# Designing a nanobody against a Clostridium VOC family protein

The target is a VOC family protein from Clostridium, and the sequence used here may be a single domain of it.

Target sequence: MENMKKPTFSLSHVGINSENIEKAKNTATLLANLFDFEQNETEISIFVEKCVEVMKHKGFGTYGHIGFYTENVGDSMKYLKEKGIKFDFESAKYNDNNELILIYMEEEISGFAIHLTSKK

Starting nanobody: QVQLVESGGGLVQAGGSLRLSCAASGSTSSINSMGWYRQAPGKQRDFLAVIFRDGDADYADSVKGRFTISRDNAKNTAYLQMNSLKVEDTAVYYCAADLAGGLHYDYWGQGTQVTVSS

Folding the sequences together gives this model.
Amino acid sequence: MENMKKPTFSLSHVGINSENIEKAKNTATLLANLFDFEQNETEISIFVEKCVEVMKHKGFGTYGHIGFYTENVGDSMKYLKEKGIKFDFESAKYNDNNELILIYMEEEISGFAIHLTSKK
Amino acid sequence: QVQLVESGGGLVQAGGSLRLSCAASGSTSSINSMGWYRQAPGKQRDFLAVIFRDGDADYADSVKGRFTISRDNAKNTAYLQMNSLKVEDTAVYYCAADLAGGLHYDYWGQGTQVTVSS
Repeated sequence: MENMKKPTFSLSHVGINSENIEKAKNTATLLANLFDFEQNETEISIFVEKCVEVMKHKGFGTYGHIGFYTENVGDSMKYLKEKGIKFDFESAKYNDNNELILIYMEEEISGFAIHLTSKK
Repeated sequence: QVQLVESGGGLVQAGGSLRLSCAASGSTSSINSMGWYRQAPGKQRDFLAVIFRDGDADYADSVKGRFTISRDNAKNTAYLQMNSLKVEDTAVYYCAADLAGGLHYDYWGQGTQVTVSS
């Protein structure tokens, strides 16, 4: 096994799939009310206290997705590829400098889609 | 990759209607949702509407009841029907698409100008 530097990873957020927009809003509101969390609604999802993303519809993953923060997604992806992990390049997102900032693993882990992200 | 091309913008009198189209091309089978935004000079870009593959849609409060988003999955095209237009609806209108359940849309069109005259 060949590596330059080991990347670091931390939990960014957990995504929850919803059947439809109405159910997503109900779920997000329930979580916010129970824990006094703030909601931040986007076009496709509702973030609850920044760490829980309630999708307005079904996104990737059977149950949802888990995002891991890493400073350099490209380097971290190369590191994980050397361990046999495959990535879904159709899911790739790039910033204005054409740097990879988000990508999903091809396979789920325990029903969750896994992505790397360099956005906090 | 996906390219988005807006059309249907132009000049319209207040009280009038206009229909915008957004045609997607490229790797369109992975598009999860499509949306419309607008940006007036000197203002932030505003969300207007989003539509998912099954036709479920959501709207900003400011346009609910006046604007309707729809899509034709066979043509990979989203539409924004704008009725009862007001001068304050004057803006550049942008189409966006999301390929996956991400934090924000991946692809944006270049925009189409809508000008509402009094």

The site spans strands and loops from Glu41 to Phe60, with the helix residues Ile21 and Lys25 and a patch around Glu90 and Lys93. It mixes charges of both signs with hydrophobic side chains. All structures and outcomes here are model predictions, so experiments could tell a different story.

Residues are numbered sequentially along each chain, without an antibody numbering scheme. Every change is made in the nanobody, and each trial is compared with the baseline, the best design up to that point.

## CDR2 and its neighboring loops

What does Val50Gly/Phe52Ile/Asp58Ser do to CDR2? It ranks far worse, and the model cannot place the variant reliably. In the baseline, Val50 only grazes the target, but Phe52 rests against target Ile21, Ile44, Lys56 and His57, while Asp58 forms salt bridges with target Lys25 and Lys56. Losing a ring and a charge together probably strips this patch of support.

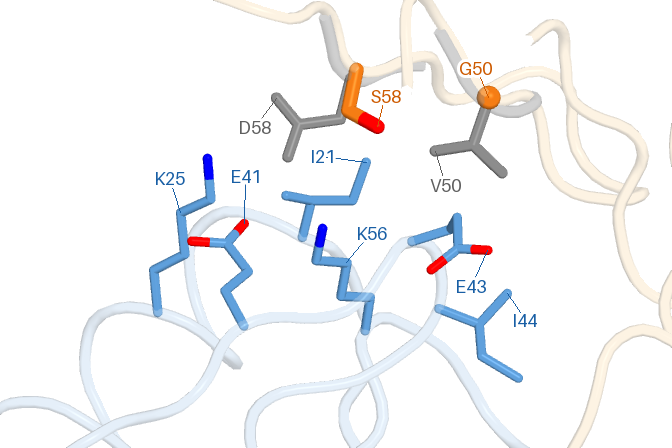
Asp58Ser and Val50Gly, laid onto the baseline pose near target Ile21, Lys25 and Glu43, with old side chains gray, new ones orange and target residues blue. Dashes in these pictures mark polar contacts in a single prediction; only those that persist from model to model count as bonds in the text.

How does Ser30Arg/Gly101Ile, in CDR1 and CDR3, fare? The ranking is about the same, and the baseline stays. Ser30 hardly reaches target Glu90, whereas arginine pairs with target Asp88 and Glu90 and touches Phe60. Ile101 keeps the backbone hydrogen bond to target Tyr104 and adds contact with that residue, Phe60, Ser91 and Lys93. The contacts do not explain why nothing is gained.

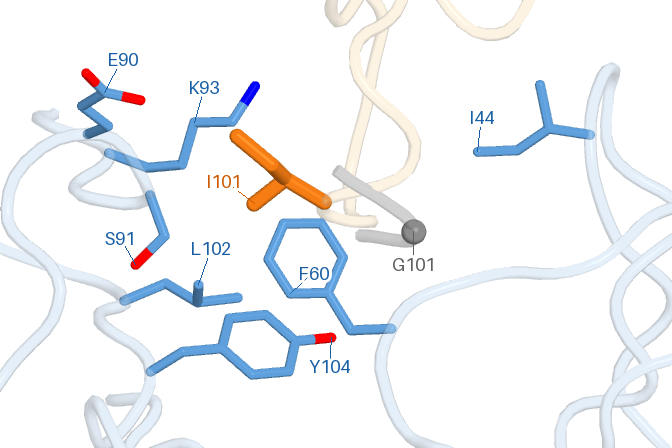
Gly101Ile among target Phe60, Ser91, Lys93 and Tyr104.

What about Ser30Tyr/Asp54Thr/Tyr105Lys, which spans all three CDRs? The calculation disfavors it and leaves its pose uncertain. The changes replace Asp54, which hydrogen-bonds to target His57, and Tyr105, which lies against target Glu43. Lysine might seem a natural partner for that glutamate, but any benefit is invisible in this combination.

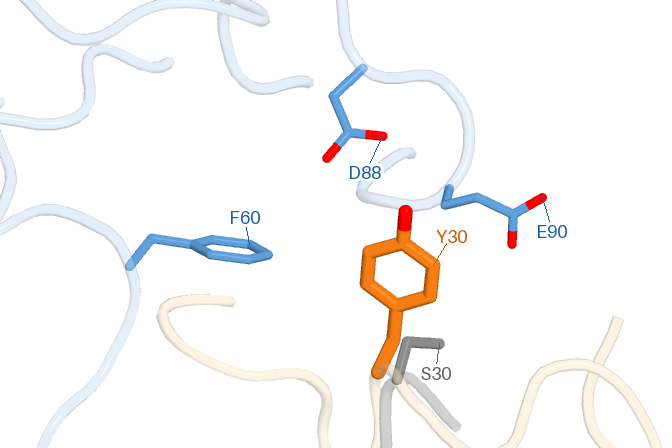
Ser30Tyr near target Phe60, Asp88 and Glu90.

## The nanobody's aspartates and the CDR3 tip

Where does Asp56His/Asp58Glu/Asp106Tyr land? Far below the baseline, with no dependable pose. Asp56 had hydrogen-bonded to target His57 and the backbone of Ile21, and CDR3's Asp106 had formed a salt bridge with target Lys93. Glu58 keeps its charge, so the other two changes are the likelier culprits, though the trial cannot separate them.

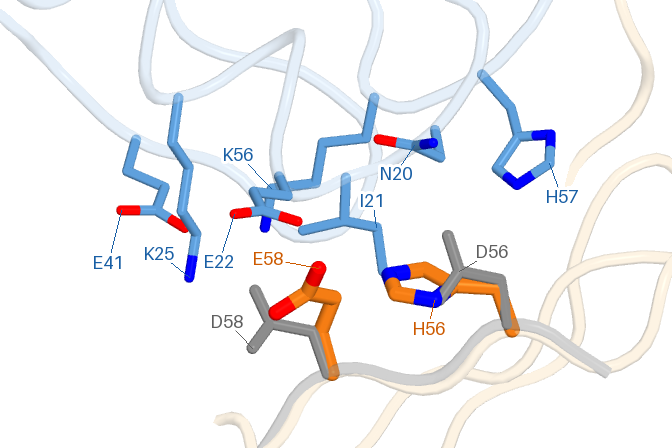
Asp58Glu and Asp56His, laid onto the baseline pose near target Ile21, Lys25, Lys56 and His57.

What happens with Asp56Glu/Ala100Ser/Asp106Lys? Binding is predicted to diminish, and the placement is unclear. The longer Glu56 may not reproduce aspartate's hydrogen bonds. Ser100 brings a hydroxyl to where alanine touched target Phe60, and Lys106 puts a positive charge where target Lys93 had an acidic partner.

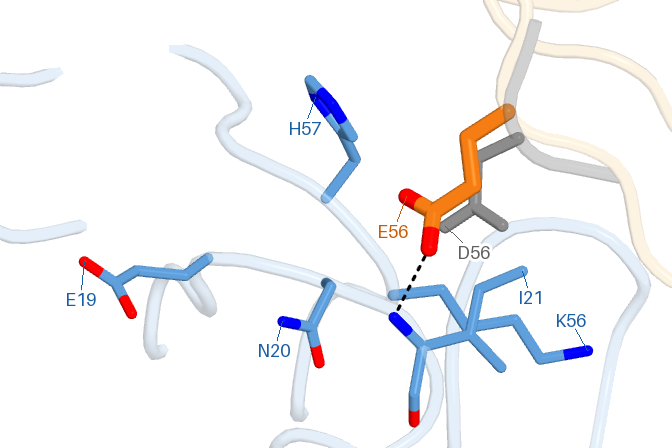
Asp56Glu beside target Asn20, Ile21 and His57.

How does the calculation treat Asp58Asn/Ala100Ile? It strongly disfavors the pair and settles on no trustworthy arrangement. Asparagine keeps aspartate's shape but cannot form its salt bridges with target Lys25 and Lys56. Isoleucine is much bulkier than alanine and may crowd the CDR3 tip against target Phe60.

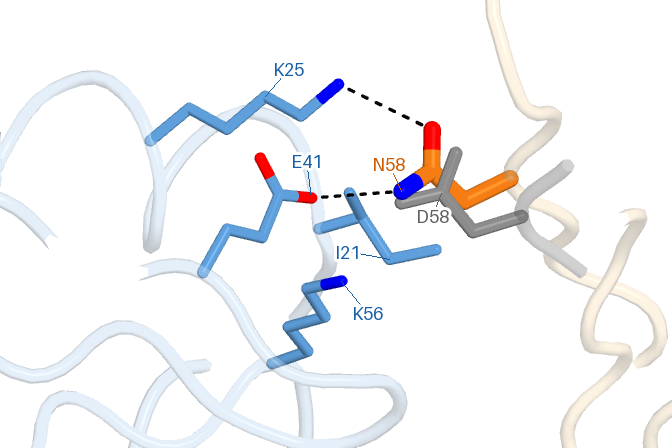
Asp58Asn near target Ile21, Lys25, Glu41 and Lys56.

And Ala100Leu/Asp106Glu, both in CDR3? This variant ranks worse, again without a reliable pose. Glu106 retains the charge that paired with target Lys93, though with a longer reach. Leucine could in principle suit target Phe60, so the result suggests limited room at position 100, a preference for the shorter acid at 106, or both.

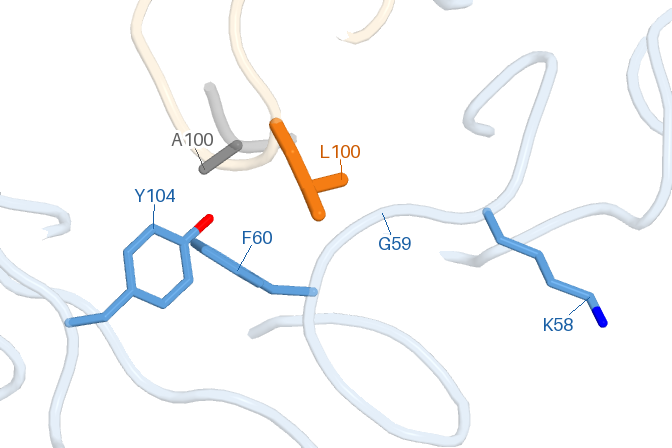
Ala100Leu near target Lys58, Gly59, Phe60 and Tyr104.

What comes of Phe52Trp/Ala100Gly/Leu103Ser? It is predicted to boost binding, and all three changes enter the baseline. Trp52 still covers target Ile21, Lys56 and His57, though no longer Ile44, and Gly100 only brushes target Phe60. Like leucine, Ser103 touches target Phe47, but it also meets Thr42, and its backbone hydrogen-bonds to Thr42 and the Ile44 backbone.

Nearby, the nanobody's Asp98 gains contact with target Ile44, and its His104 touches target Thr42 and hydrogen-bonds to Glu43. Asp56 loses its bond to the target Ile21 backbone. Smaller side chains may let CDR3 settle closer, but the credit belongs to the set.

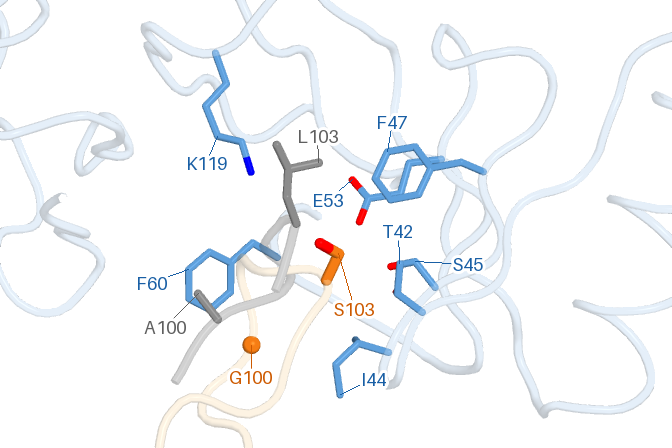
Leu103Ser and Ala100Gly with target Thr42, Ile44, Phe47 and Phe60.

## Around target Ile44 and His57

What is the effect of Ser33Arg/Gly101Ile/Ser103Ala? The design ranks worse, and its pose shifts. In CDR1, Arg33 turns a faint touch on target Ile44 into firmer contact and pairs with Glu43. Ile101 lies along target Lys58, Gly59 and Phe60, without the bond to Tyr104. Ala103 lacks serine's hydrogen bonds, and the nanobody's His104 leaves target Thr42 and Glu43 for Lys93. The new salt bridge apparently cannot repay the disturbance to CDR3.

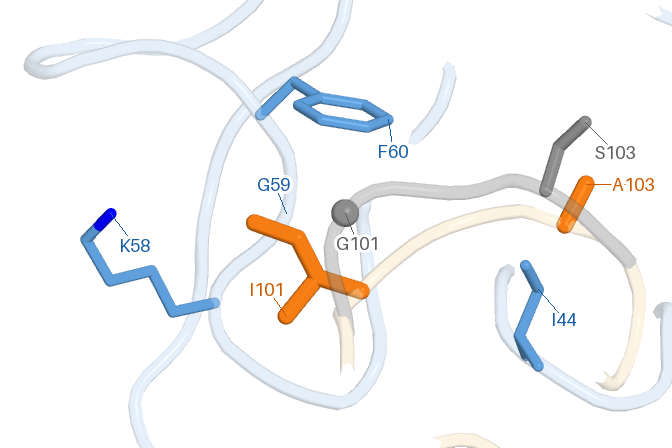
Ser103Ala and Gly101Ile near target Ile44, Lys58, Gly59 and Phe60, with the old nanobody laid onto the new pose.

How does CDR2 respond to Asp54Leu/Asp56Leu? Predicted binding drops sharply, and the model is unsure where the nanobody sits. Both aspartates had engaged target His57, Asp54 through a hydrogen bond. Leucine is similar in size but its side chain cannot make such bonds, which suggests this spot wants polar partners.

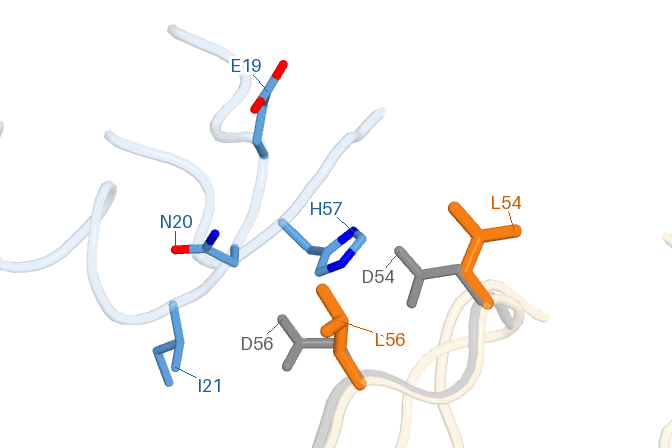
Asp54Leu and Asp56Leu, laid onto the baseline pose near target Glu19, Asn20, Ile21 and His57.

What does Asp56Gln/Asp58Ala/Gly102Lys bring? A far worse ranking and an unresolved pose. Two CDR2 acids disappear, one lying against target His57 and the other against Ile21. Gly102 had skimmed target Ile44, Ser45, Glu53, Met55 and Lys93, an enclosed setting that may leave little room for lysine.

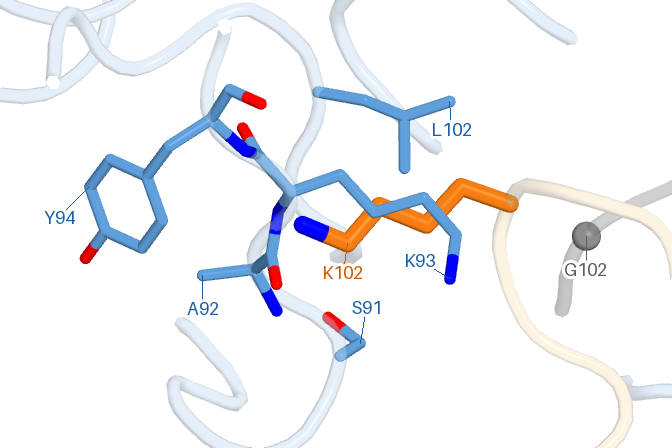
Gly102Lys, laid onto the baseline pose near target Ser91, Lys93 and Tyr94.

## CDR3 along the target's strands

Where does Ser33Leu/Gly102Ser/Ser103Gly rank? It ranks far worse, and no convincing complex emerges. Positions 33 and 102, which touched the target only lightly, both grow, while 103 loses the side chain beside target Thr42 and Phe47. Moving the glycine along by one residue may alter how the loop bends.

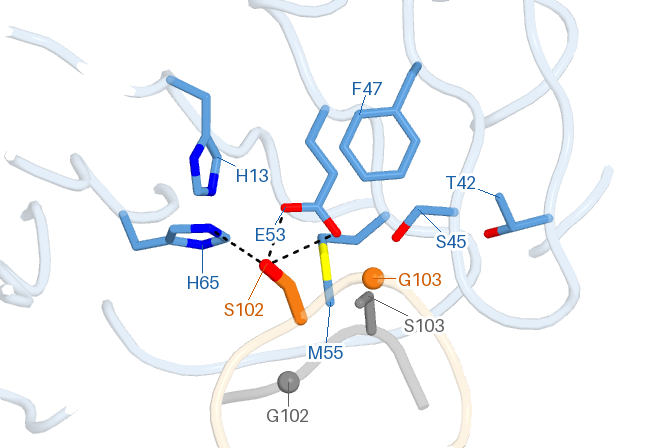
Ser103Gly and Gly102Ser near target Thr42, Ser45, Phe47 and Glu53.

How about Gly100Ser/Ser103Leu? The calculation strongly disfavors it, and the pose is doubtful. Position 100 gains a side chain next to target Phe60, while 103 returns to its starting residue, which had not made serine's hydrogen bonds to target Thr42 and Ile44. Either change could unseat the loop.

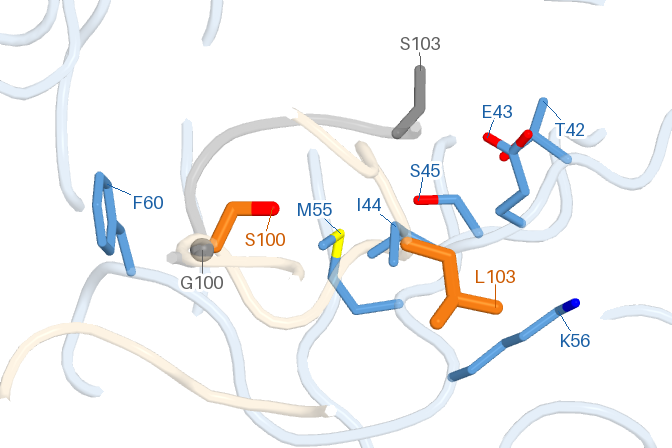
Ser103Leu and Gly100Ser, laid onto the baseline pose near target Thr42, Ile44 and Phe60.

What follows from Asp98Met/Ser103Tyr? Binding is predicted to weaken. Methionine keeps aspartate's contact with target Ile44. Tyr103 stays against target Phe47 and reaches Leu102 and Lys119, hydrogen-bonding to His13. However, serine's bonds vanish, as do the contacts of the nanobody's His104 and Tyr105 with target Thr42 and Glu43. The ring may draw the loop away from that stretch.

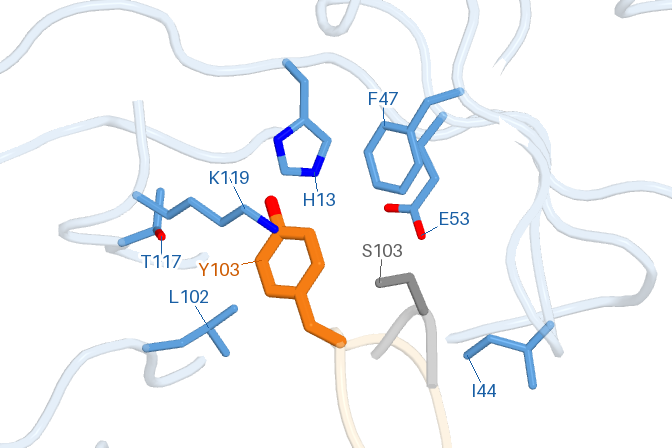
Ser103Tyr among target His13, Phe47, Leu102 and Lys119.

What does the model make of Asp58Tyr/Ser103Leu? It ranks about level with the baseline, which is kept. Tyr58 lies against target Glu41 and Glu43 instead of Ile21, and Leu103 moves to target Lys93. The nanobody's Asp98 and His104 lose their hold on target Thr42, Glu43 and Ile44, but its Gln1 and Leu99 pick up target Glu90, and Asp56 regains the Ile21 backbone. Gains may offset losses, and evidently neither an acid at 58 nor serine at 103 is indispensable.

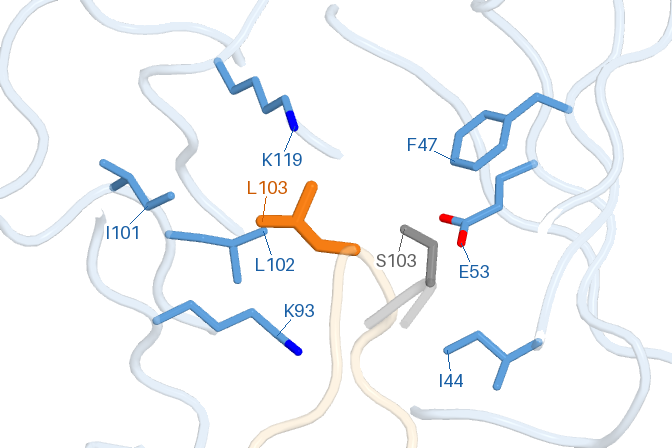
Ser103Leu near target Phe47, Glu53 and Lys93.

## Around target Phe60 and Glu90

What does Gly100Phe/Gly101Phe/Tyr105Lys do to CDR3? It is predicted to diminish binding greatly, leaving the placement uncertain. Two rings replace glycines that sat close to target Phe60 and Tyr104, probably restricting a tight turn. Lysine also removes the ring that lay across target Glu43 and Ile44.

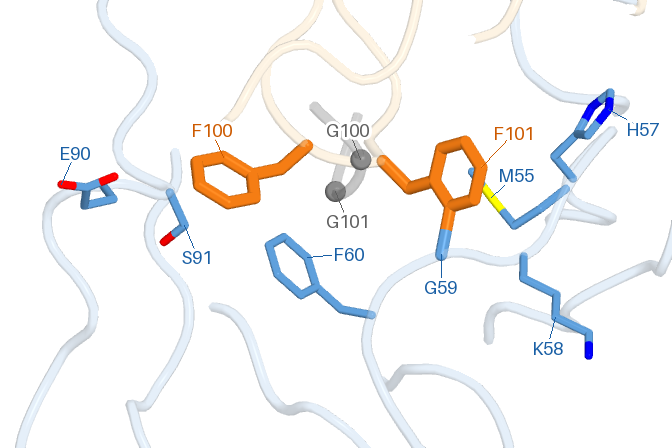
Gly101Phe and Gly100Phe near target Lys58, Gly59, Phe60 and Glu90.

How does Ser30Arg/Tyr105Phe compare? The calculation favors it, and both changes join the baseline. Where serine hardly met target Glu90, arginine forms salt bridges with it and Asp88. Phe105 keeps tyrosine's contacts with target Glu43 and Ile44, so the hydroxyl looks dispensable. The nanobody's Leu99 now touches target Phe60, and its Asp56 recovers the bond to the target Ile21 backbone. Arginine is an appealing explanation, but it brought no net gain alongside Gly101Ile.

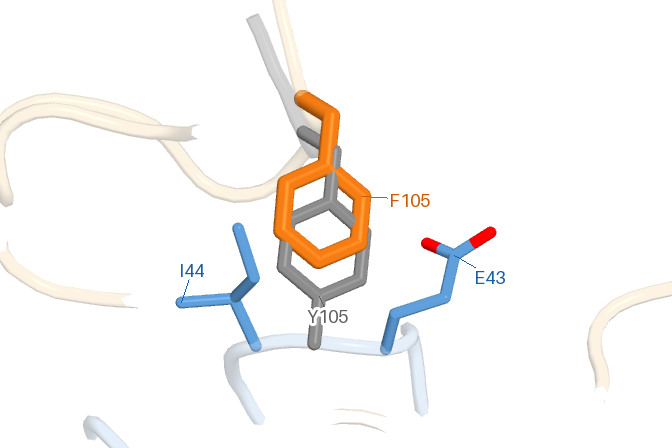
Tyr105Phe beside target Glu43 and Ile44.

What results from Gly100Trp/Ser103His? The ranking is far worse. Trp100 touches target Phe60 but gives up the backbone-to-backbone hydrogen bond that glycine makes with it in this baseline. His103 bonds to target Glu53 in place of serine's contacts with Thr42 and Phe47. Other links go too: the nanobody's Ser27 to target Glu90, Asn32 to the target Lys58 backbone, and Leu99 to target Phe60. The added bulk seems to pry both CDR1 and CDR3 out of place.

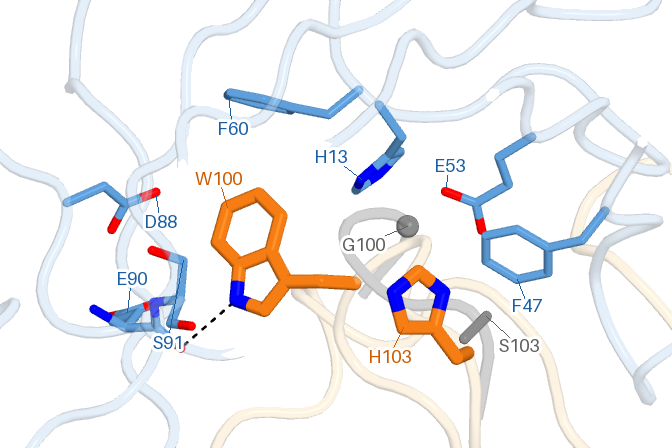
Ser103His and Gly100Trp with target Phe47, Glu53, Phe60 and Glu90.

How does Asp58Glu/Leu99Phe perform? It ranks better, and both changes are kept. Glu58 retains aspartate's contact with target Ile21 and its salt bridge with Lys56, and also reaches Lys25, though it remains near the like-charged Glu41. Phe99 takes over leucine's contact with target Phe60, perhaps with a broader face. The nanobody's His104 loses its bond to target Glu43. Asp58Glu also appeared in a far worse variant earlier, so the accompanying changes matter.

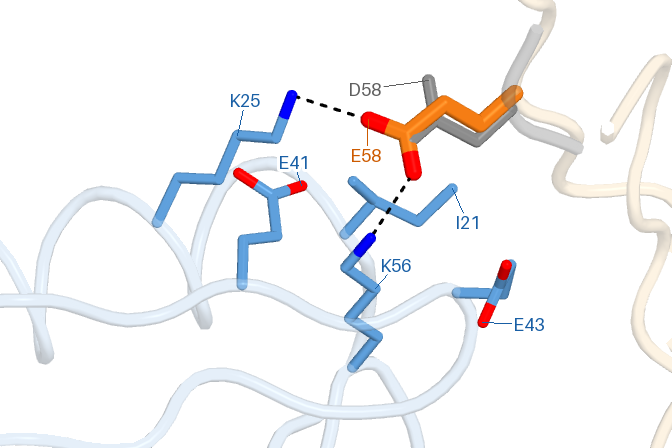
Asp58Glu near target Ile21, Lys25, Glu41 and Lys56.

## What the target wants

The best design carries Ser30Arg/Phe52Trp/Asp58Glu/Leu99Phe/Ala100Gly/Leu103Ser/Tyr105Phe. It ranks far better than the start, and its predicted interface is confident.

Final nanobody: QVQLVESGGGLVQAGGSLRLSCAASGSTSRINSMGWYRQAPGKQRDFLAVIWRDGDAEYADSVKGRFTISRDNAKNTAYLQMNSLKVEDTAVYYCAADFGGGSHFDYWGQGTQVTVSS

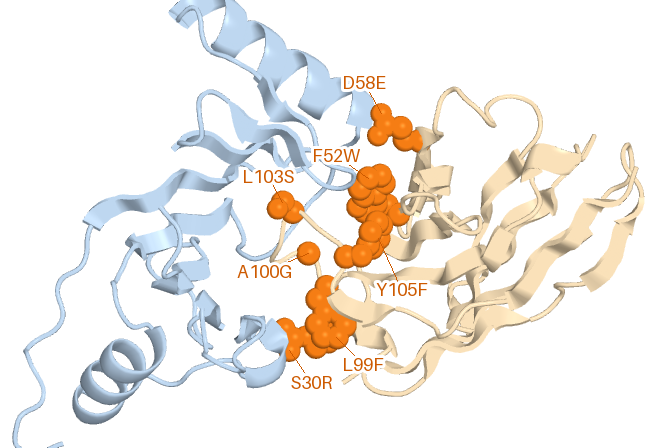
The whole final complex, with the target pale blue, the nanobody pale orange and side chains that differ from the start as orange spheres.

Since every trial combines changes, these preferences are inferences. The predictions favor aromatic side chains at three nanobody positions: Trp52 against target Ile21, Lys56 and His57, Phe99 against target Phe60, and Phe105 across target Glu43 and Ile44. The framework's Tyr37 and Phe47, never varied, also meet target Glu43.

They favor matched charges around those rings: Arg30 for target Asp88 and Glu90, Glu58 for target Lys25 and Lys56, and Asp106 for target Lys93. Position 58 has some latitude, as a tyrosine variant holds level. Near target His57, the nanobody's Asp54 and Asp56 are best retained, since every variant replacing either ranks lower.

At the CDR3 tip, the predictions favor small residues that let the backbone make the hydrogen bonds: Gly100 to target Phe60, Gly101 to target Tyr104 and Ser103 to target Thr42, with Gly102 between them. The things to avoid are bulk at 100 or 102, lysine at 105 or 106, and new side-chain contacts that come at the cost of the loop's close fit.